# Refining a helical minibinder against Dps, swap by swap

The starting design was a 94-residue minibinder that laid two helices across a helical face of its target, the DNA-binding ferritin-like protein Dps.

Target sequence: MIEDLVSRVFAMRNAAHLAHWSTKSYAEHKALGKFYDELIDKIDSIIEAYQGWFGLIGEVRMIVMSKKDIAEAIRTDLTWMGANRDKICKKNTMMENLIDDLMQLYSTTHYKLVNLK

Starting design: SKEERRLKKLIAELKENIKINKIMIPEEKQNVIDLKAKRPRLKASTEENGGERAEAAAQMIEMHKKLVVWLKKMLARAKRRLKQAKAELAEVQS

Predicted structure:
């Protein structure tokens, strides 16, 4: 489960970076730039904590996000994280706090992209 | 001071998160309502894969319900953290 999260986060990071370059909206440009930078910091913290509690993660499959609407992609992965939160965190409070911080970043970024012109 | 600036930045972020989560909760509840309205039509469908699409809609309903629960939890968490950060800032400023 944790490996699937990493796959999704790396694909999202790359998709957000590409959308950051292609957007004509200054507000979206800034929101996406902050988003993909913070993604890397948050996934690093999550994996360090996970491996400290549960041991090394397995093989991560590299996937490519389609070129669909980046806001919809973020919403899809936020929904997926919500459904799988308990399986990812394994009842560990540190993991729960870190995953909630990641999910909050997705939630906040999605709102900004939908409500900023 | 560095600690004062850190706390002020954290407080601003928490206030923004509270505002956003309050807006998203009713929007996500509407998504659940919309999916619940769609699912009976998918179940009654005679189209190929109608039953599979109805089951996928049921799974999406549960995923979105979990997201509503999570948003409410995060709203409460942000309010608690905001109260704590304000108290810490007052301590640093004294």

On binder helix 1, Glu16 and Glu28 formed salt bridges with the target's Lys112 and Arg75, respectively. Between them, Asn17 hydrogen-bonded to target Thr108 and Asn21 to target Gln104, while the binder's Ile20, Ile23 and Met24 covered the target's Ser107, Thr108 and Tyr111.

On binder helix 2, Met63 and Leu67 lay against the target's Leu78, Thr79 and Ala83. The binder's Trp70, Lys73 and Met74 gathered around target Asp100, and its Arg77 paired with target Asp101.

All structures and binding effects here were computed rather than measured, so they may be mistaken.

## Design 1: G50A

Alanine replaced Gly50, a residue of binder helix 2 with no lasting target contact. Predicted affinity was about the same as for the start, which remained the current lead. Ala50 also stayed clear of the target. The salt bridge from binder Lys73 to target Asp100 disappeared without evident cost.

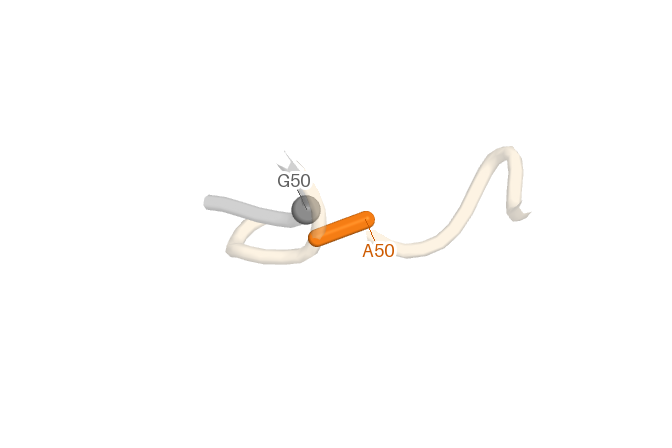
G50A, with the old binder laid onto the new pose, the old side chain in gray and the new in orange; target residues, blue in these close-ups, are too distant to appear here. Each close-up shows one of several predicted models, with close polar atoms joined by dashes; the text follows the consensus of the predictions, so the two can differ.

## Design 2: R77W

The binder's Arg77, which formed a salt bridge with target Asp101, became tryptophan. The modelled interface deteriorated sharply, and the swap was dropped. The binder could no longer be placed reliably on the target. A bulky neutral ring probably made a poor substitute for a flexible positive side chain beside the target's acidic Asp100 and Asp101.

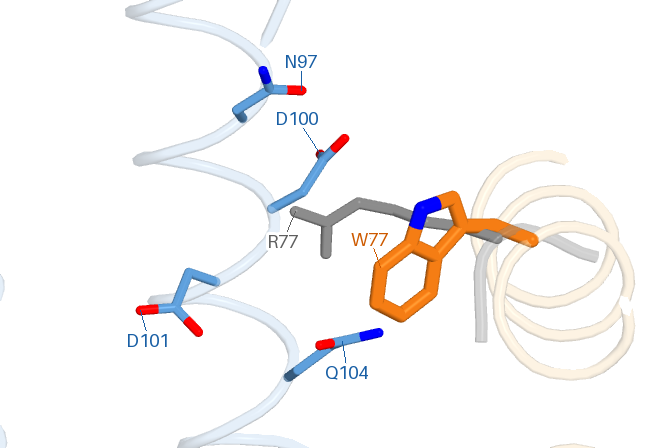
R77W beside target Asn97, Asp100, Asp101 and Gln104.

## Design 3: K66L

Leucine took the place of binder Lys66, which only grazed target Gly82 and Ala83. Predicted affinity hardly moved, so the current lead stood. Leu66 did settle against Ala83, but this small hydrophobic contact apparently added little.

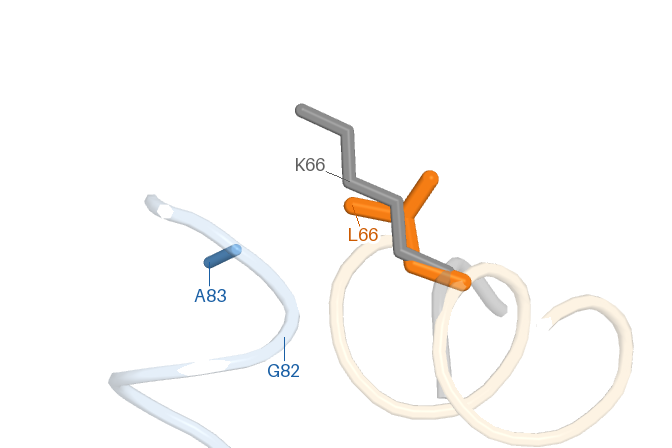
K66L near target Gly82 and Ala83.

## Design 4: R81T

Arg81, on binder helix 2, brushed target Asp101 and was swapped for threonine. The modelled interface was about as good as before, and the swap was not kept. Thr81 made no regular target contact, suggesting that the arginine had contributed little in this design.

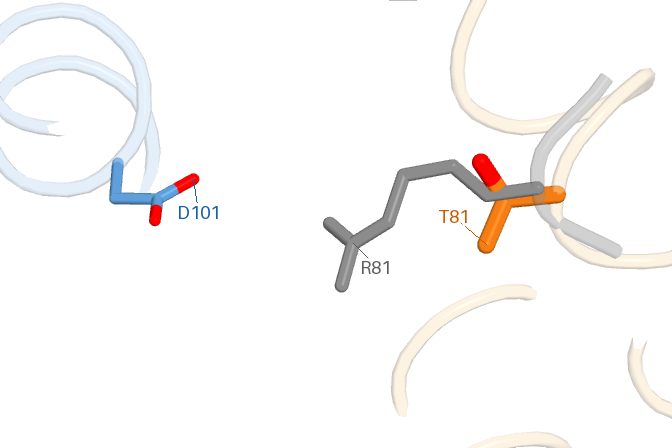
R81T with target Asp101.

## Design 5: N21V

On binder helix 1, valine replaced Asn21, the hydrogen-bond partner of target Gln104. Predicted affinity was far lower, leaving the current lead in place. No dependable binding arrangement emerged. Valine's side chain cannot hydrogen-bond, and its branched shape is not ideal for a helix, so either feature may have contributed.

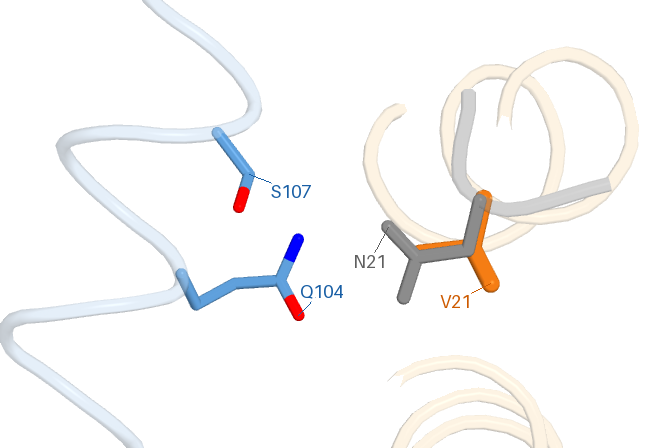
N21V near target Gln104 and Ser107.

## Design 6: G50A and I61V

This design combined G50A with I61V, both at positions on binder helix 2 that lacked steady target contact. The modelled interface improved, and the pair was carried forward in a new lead.

Neither new residue engaged the target, so contacts did not explain the gain. G50A alone had been neutral, which pointed to I61V or the combination, perhaps acting through the binder's own fold.

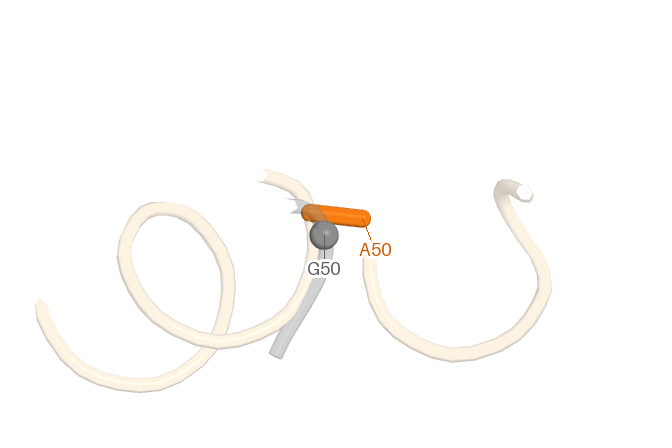
G50A, with no target residue near enough to draw.

## Design 7: E28D

Binder Glu28, salt-bridged to target Arg75, was shortened to aspartate. Predicted affinity fell below that of the current lead, and the swap was discarded. Asp28 still paired with Arg75, so the contacts offered no clear reason. Keeping a salt bridge did not guarantee an equivalent design.

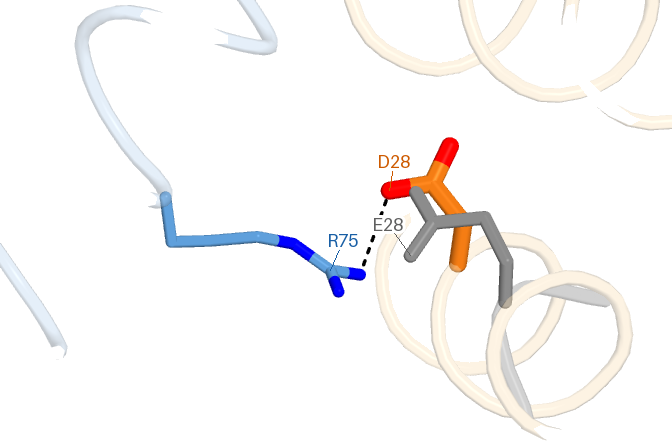
E28D with target Arg75.

## Design 8: R77Y

Tyrosine was put in place of binder Arg77, the partner of target Asp101. The result was a far lower predicted affinity, and arginine stayed. Tyr77 found no stable target contact. Elsewhere, binder Asn21 and Met74 lost touch with target Gln104, and binder Met24 with target Ser107. With both helices affected, the charge pair seemed to help position the whole binder.

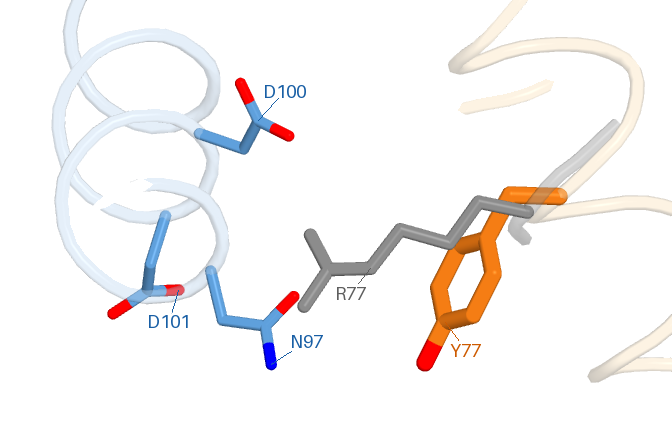
R77Y beside target Asn97, Asp100 and Asp101.

## Design 9: E16S

Glu16, on binder helix 1, formed a salt bridge with target Lys112 and was changed to serine. Predicted affinity held roughly level, and the current lead was retained. Ser16 made no lasting target contact. The bridge was probably worth little, as is common for charge pairs exposed to water.

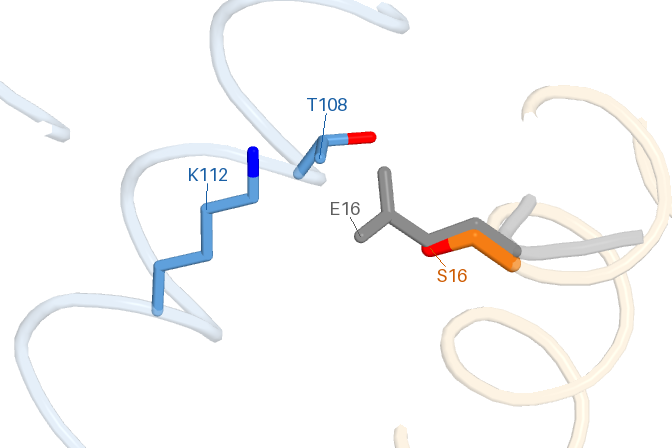
E16S near target Thr108 and Lys112.

## Design 10: E28H

Histidine replaced binder Glu28, which paired with target Arg75. The modelled interface improved, and E28H joined G50A and I61V in the current lead.

His28 had no steady target contact. Binder Arg81 gained a salt bridge to target Asp101, while binder Met24 and His64 lost their contacts with target Ser107 and Thr79, respectively. The benefit may have come from a shift in how the binder sat.

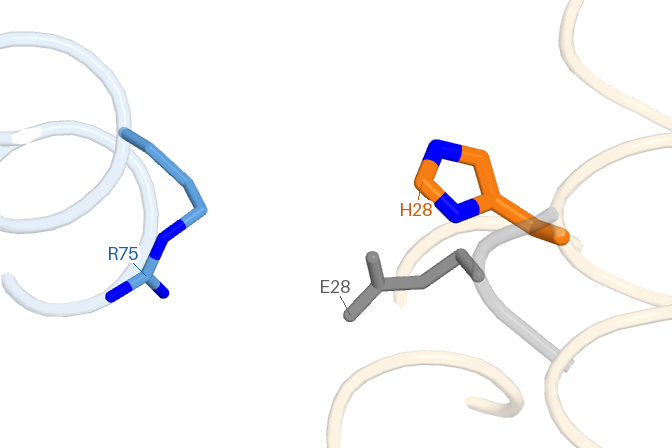
E28H with target Arg75.

## Design 11: L67V and L71E

Two leucines on binder helix 2 changed together: Leu67, by now only brushing target Leu78, became valine, and Leu71, grazing target Ser107, became glutamate. The modelled interface deteriorated greatly, and neither swap was kept.

Val67 rested on target Thr79, and Glu71 hydrogen-bonded to Ser107. Other packing appeared too, but binder Asn17 lost its hydrogen bond to target Thr108, and binder Arg81 its bridge to target Asp101. Partly burying a charge may have been costly, though the two swaps were not tested separately.

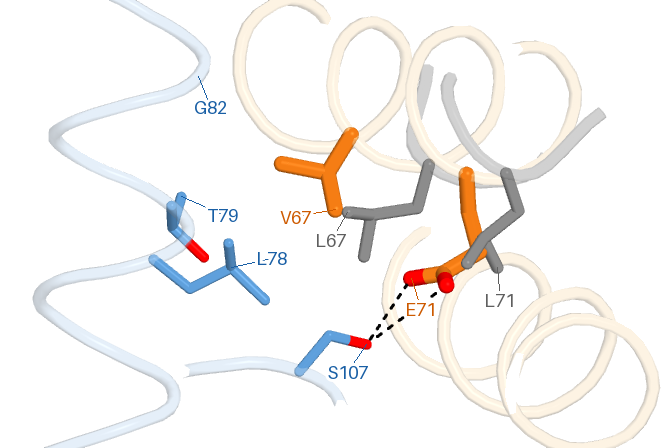
L67V and L71E with target Leu78, Thr79, Gly82 and Ser107.

## Design 12: E16F

Binder Glu16, the salt-bridge partner of target Lys112, became phenylalanine. Predicted affinity was much lower, so the current lead stood. The ring lay against target Thr108, Tyr111 and Lys112. Since serine had given up the same bridge harmlessly, the likelier problem was the ring's bulk or hydrophobicity.

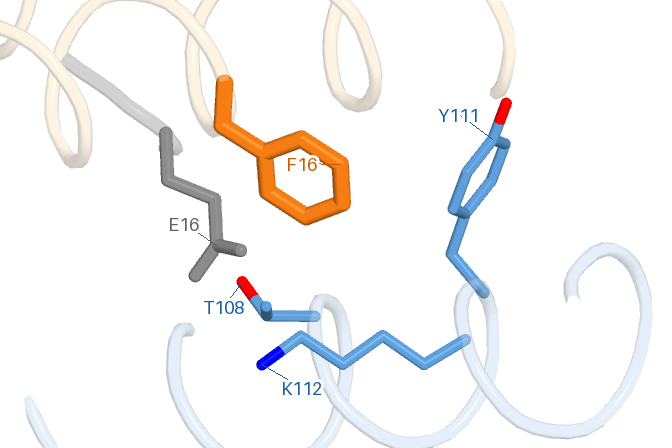
E16F beside target Thr108, Tyr111 and Lys112.

## Design 13: W70K and R77Y

Lysine replaced binder Trp70, and tyrosine replaced binder Arg77. The tryptophan had hydrogen-bonded to target Asp100 and covered target Met103, Gln104 and Ser107, while the arginine had paired with target Asp101. Predicted affinity dropped steeply, and both swaps were rejected. The binder's placement became uncertain. R77Y had already been very damaging alone, so the share due to W70K could not be judged.

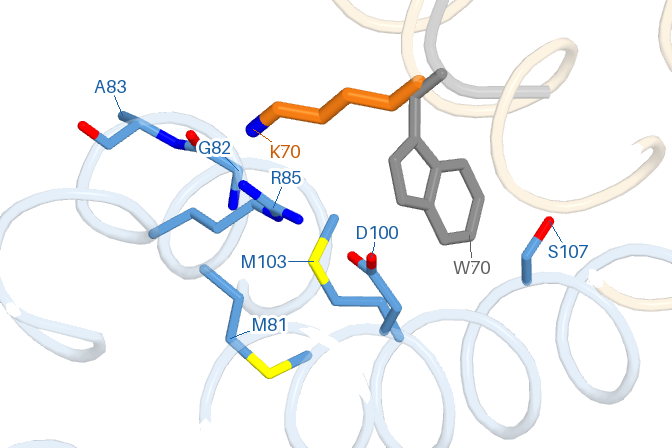
W70K, laid onto the earlier design's pose, with target residues including Arg85, Asp100, Met103 and Ser107.

## Design 14: W70Y and R81F

Binder Trp70, spanning target Asp100, Met103, Gln104 and Ser107, became tyrosine, while binder Arg81, now bridged to target Asp101, became phenylalanine. The modelled interface deteriorated severely, and the current lead was unchanged. No trustworthy bound position was found. Tyrosine may not have matched tryptophan's broad ring and hydrogen-bond geometry, but removing a positive charge near Asp101 could also have been responsible.

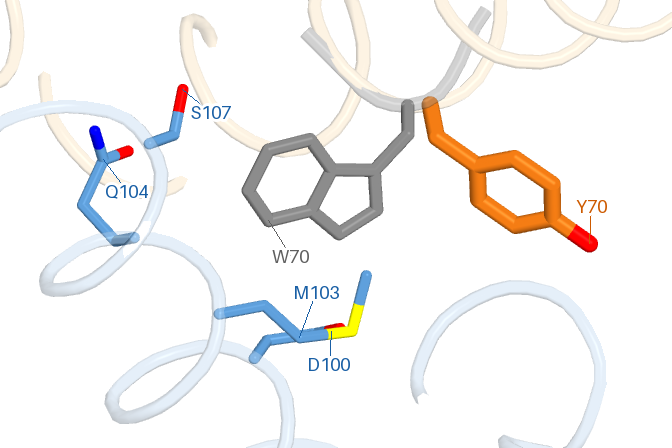
W70Y, laid onto the earlier design's pose, with target Asp100, Met103, Gln104 and Ser107.

## Design 15: I20A

Ile20, on binder helix 1, rested against target Thr108 and Tyr111 and was swapped for alanine. Predicted affinity was higher, and this design became the current lead.

Ala20 kept both partners. Binder Lys19 now reached Tyr111, binder Asn21 added a hydrogen bond to target Ser107, and binder Met24 traded Tyr111 for target Leu78, although binder Trp70 lost touch with Ser107. The smaller side chain probably let helix 1 settle more comfortably on the target.

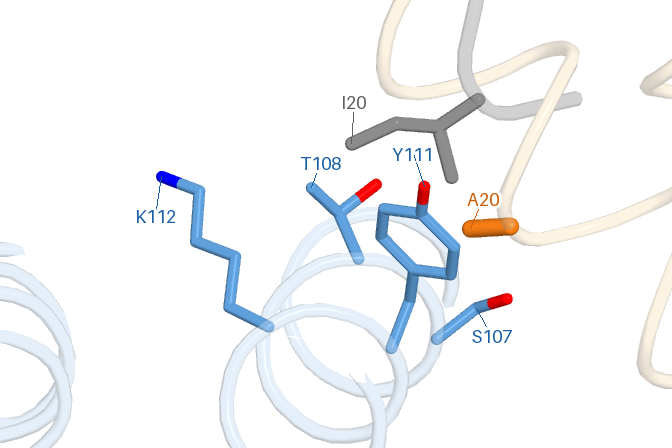
I20A among target Ser107, Thr108, Tyr111 and Lys112.

## Design 16: M74N

Asparagine replaced binder Met74, which lay against target Asp100. The modelled interface deteriorated, so methionine stayed. Asn74 only skimmed target Asp100 and Gln104, and binder Lys73 lost its salt bridge to Asp100. That bridge had vanished harmlessly in design 1, making the loss of methionine's long nonpolar surface the likelier cause.

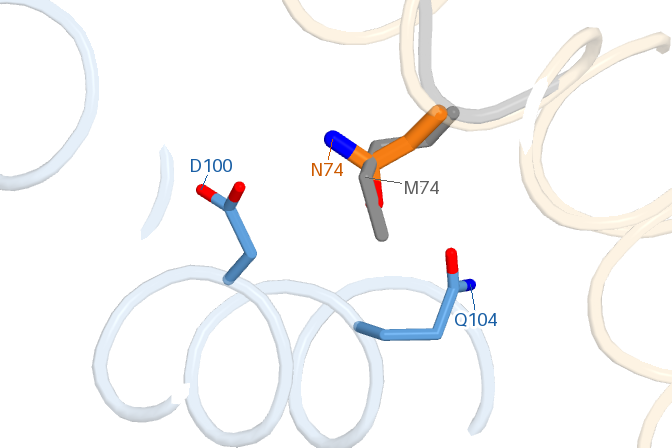
M74N near target Asp100 and Gln104.

## Design 17: H28E

Binder His28, which by now leaned on target Arg75, was changed back to glutamate. Predicted affinity rose, and the reversal was adopted into the current lead.

Glu28 restored the salt bridge to Arg75, and binder Met24 also met that arginine, while binder Lys66 left target Ala83. The opposite swap had helped in design 10, and only I20A had been added since. That swap had plausibly reseated helix 1 and changed which side chain suited position 28.

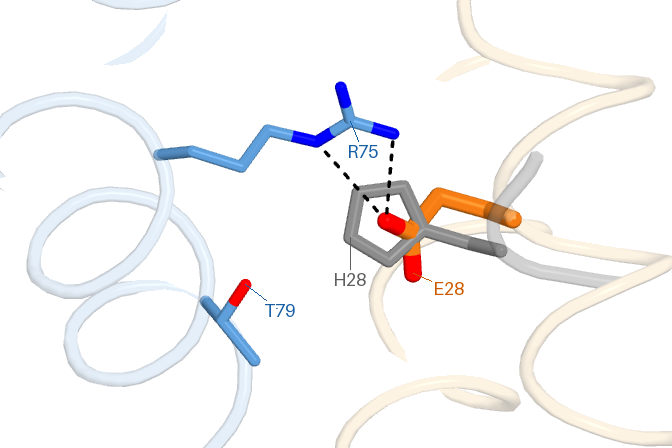
H28E with target Arg75 and Thr79.

## Design 18: A12V

Ala12, on binder helix 1, had no regular target contact and became valine. Predicted affinity was essentially unchanged, and the swap was left out. Val12 likewise stayed off the target, so its extra bulk presumably had nothing to act on.

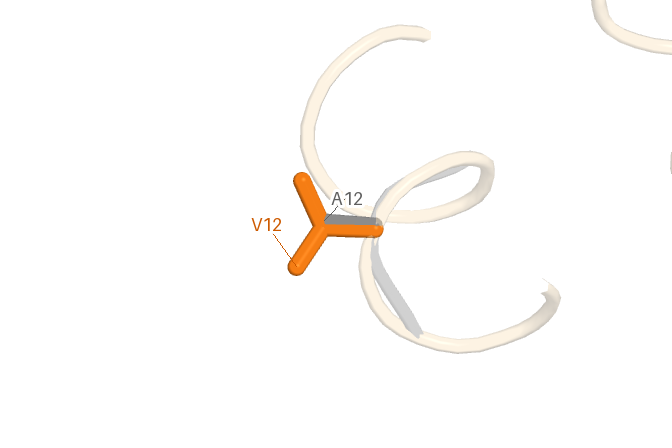
A12V, with no target residue close enough to show.

## Design 19: Q84E

Glutamate replaced Gln84, a residue of binder helix 2 without a steady target partner. The modelled interface neither improved nor deteriorated appreciably, and the current lead stood. Glu84 found no partner either, and its charge was probably too remote to matter.

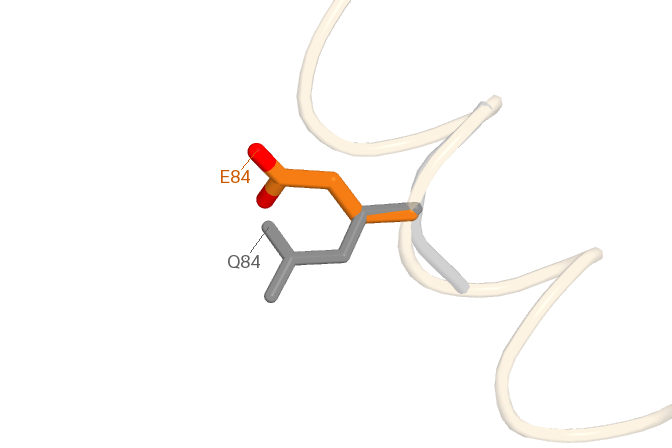
Q84E, with no target residue within drawing range.

## The resulting binder

Design 17 was the best overall. It differed from the start by I20A, G50A and I61V, with a confidently modelled interface and far higher predicted affinity.

Final sequence: SKEERRLKKLIAELKENIKANKIMIPEEKQNVIDLKAKRPRLKASTEENAGERAEAAAQMVEMHKKLVVWLKKMLARAKRRLKQAKAELAEVQS

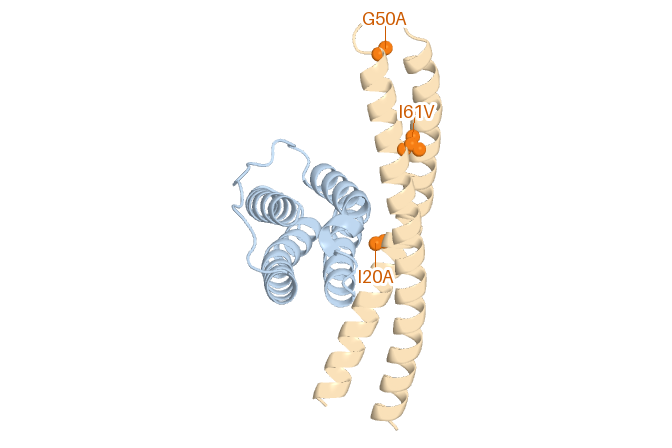
The whole final complex, with the target in pale blue, the binder in pale orange and the side chains changed by I20A, G50A and I61V as orange spheres.

## What this target wants from a binder

On binder helix 2, the predictions favored Arg77 opposite target Asp101 and the long, nonpolar Met74 against target Asp100. Binder Trp70 also appeared central, combining a hydrogen bond to Asp100 with packing on target Met103 and Gln104, although it was never changed alone. Away from the interface, binder Ala50 and Val61 were favored together.

On binder helix 1, they favored a small residue at position 20, against target Thr108 and Tyr111, and a hydrogen-bonding asparagine at 21, facing target Gln104 and Ser107. Binder position 28 depended on its context: histidine did better alongside Ile20, but with Ala20 the preference was for glutamate paired with target Arg75.

The predictions argued against aromatic rings at binder positions 16 and 77, valine at 21, aspartate at 28, asparagine at 74 and the L67V and L71E pair. The single swaps at binder positions 12, 66, 81 and 84 made little difference. Added contacts alone were a poor guide, and the models favored side chains that appeared to let both helices sit well while preserving the central polar interactions.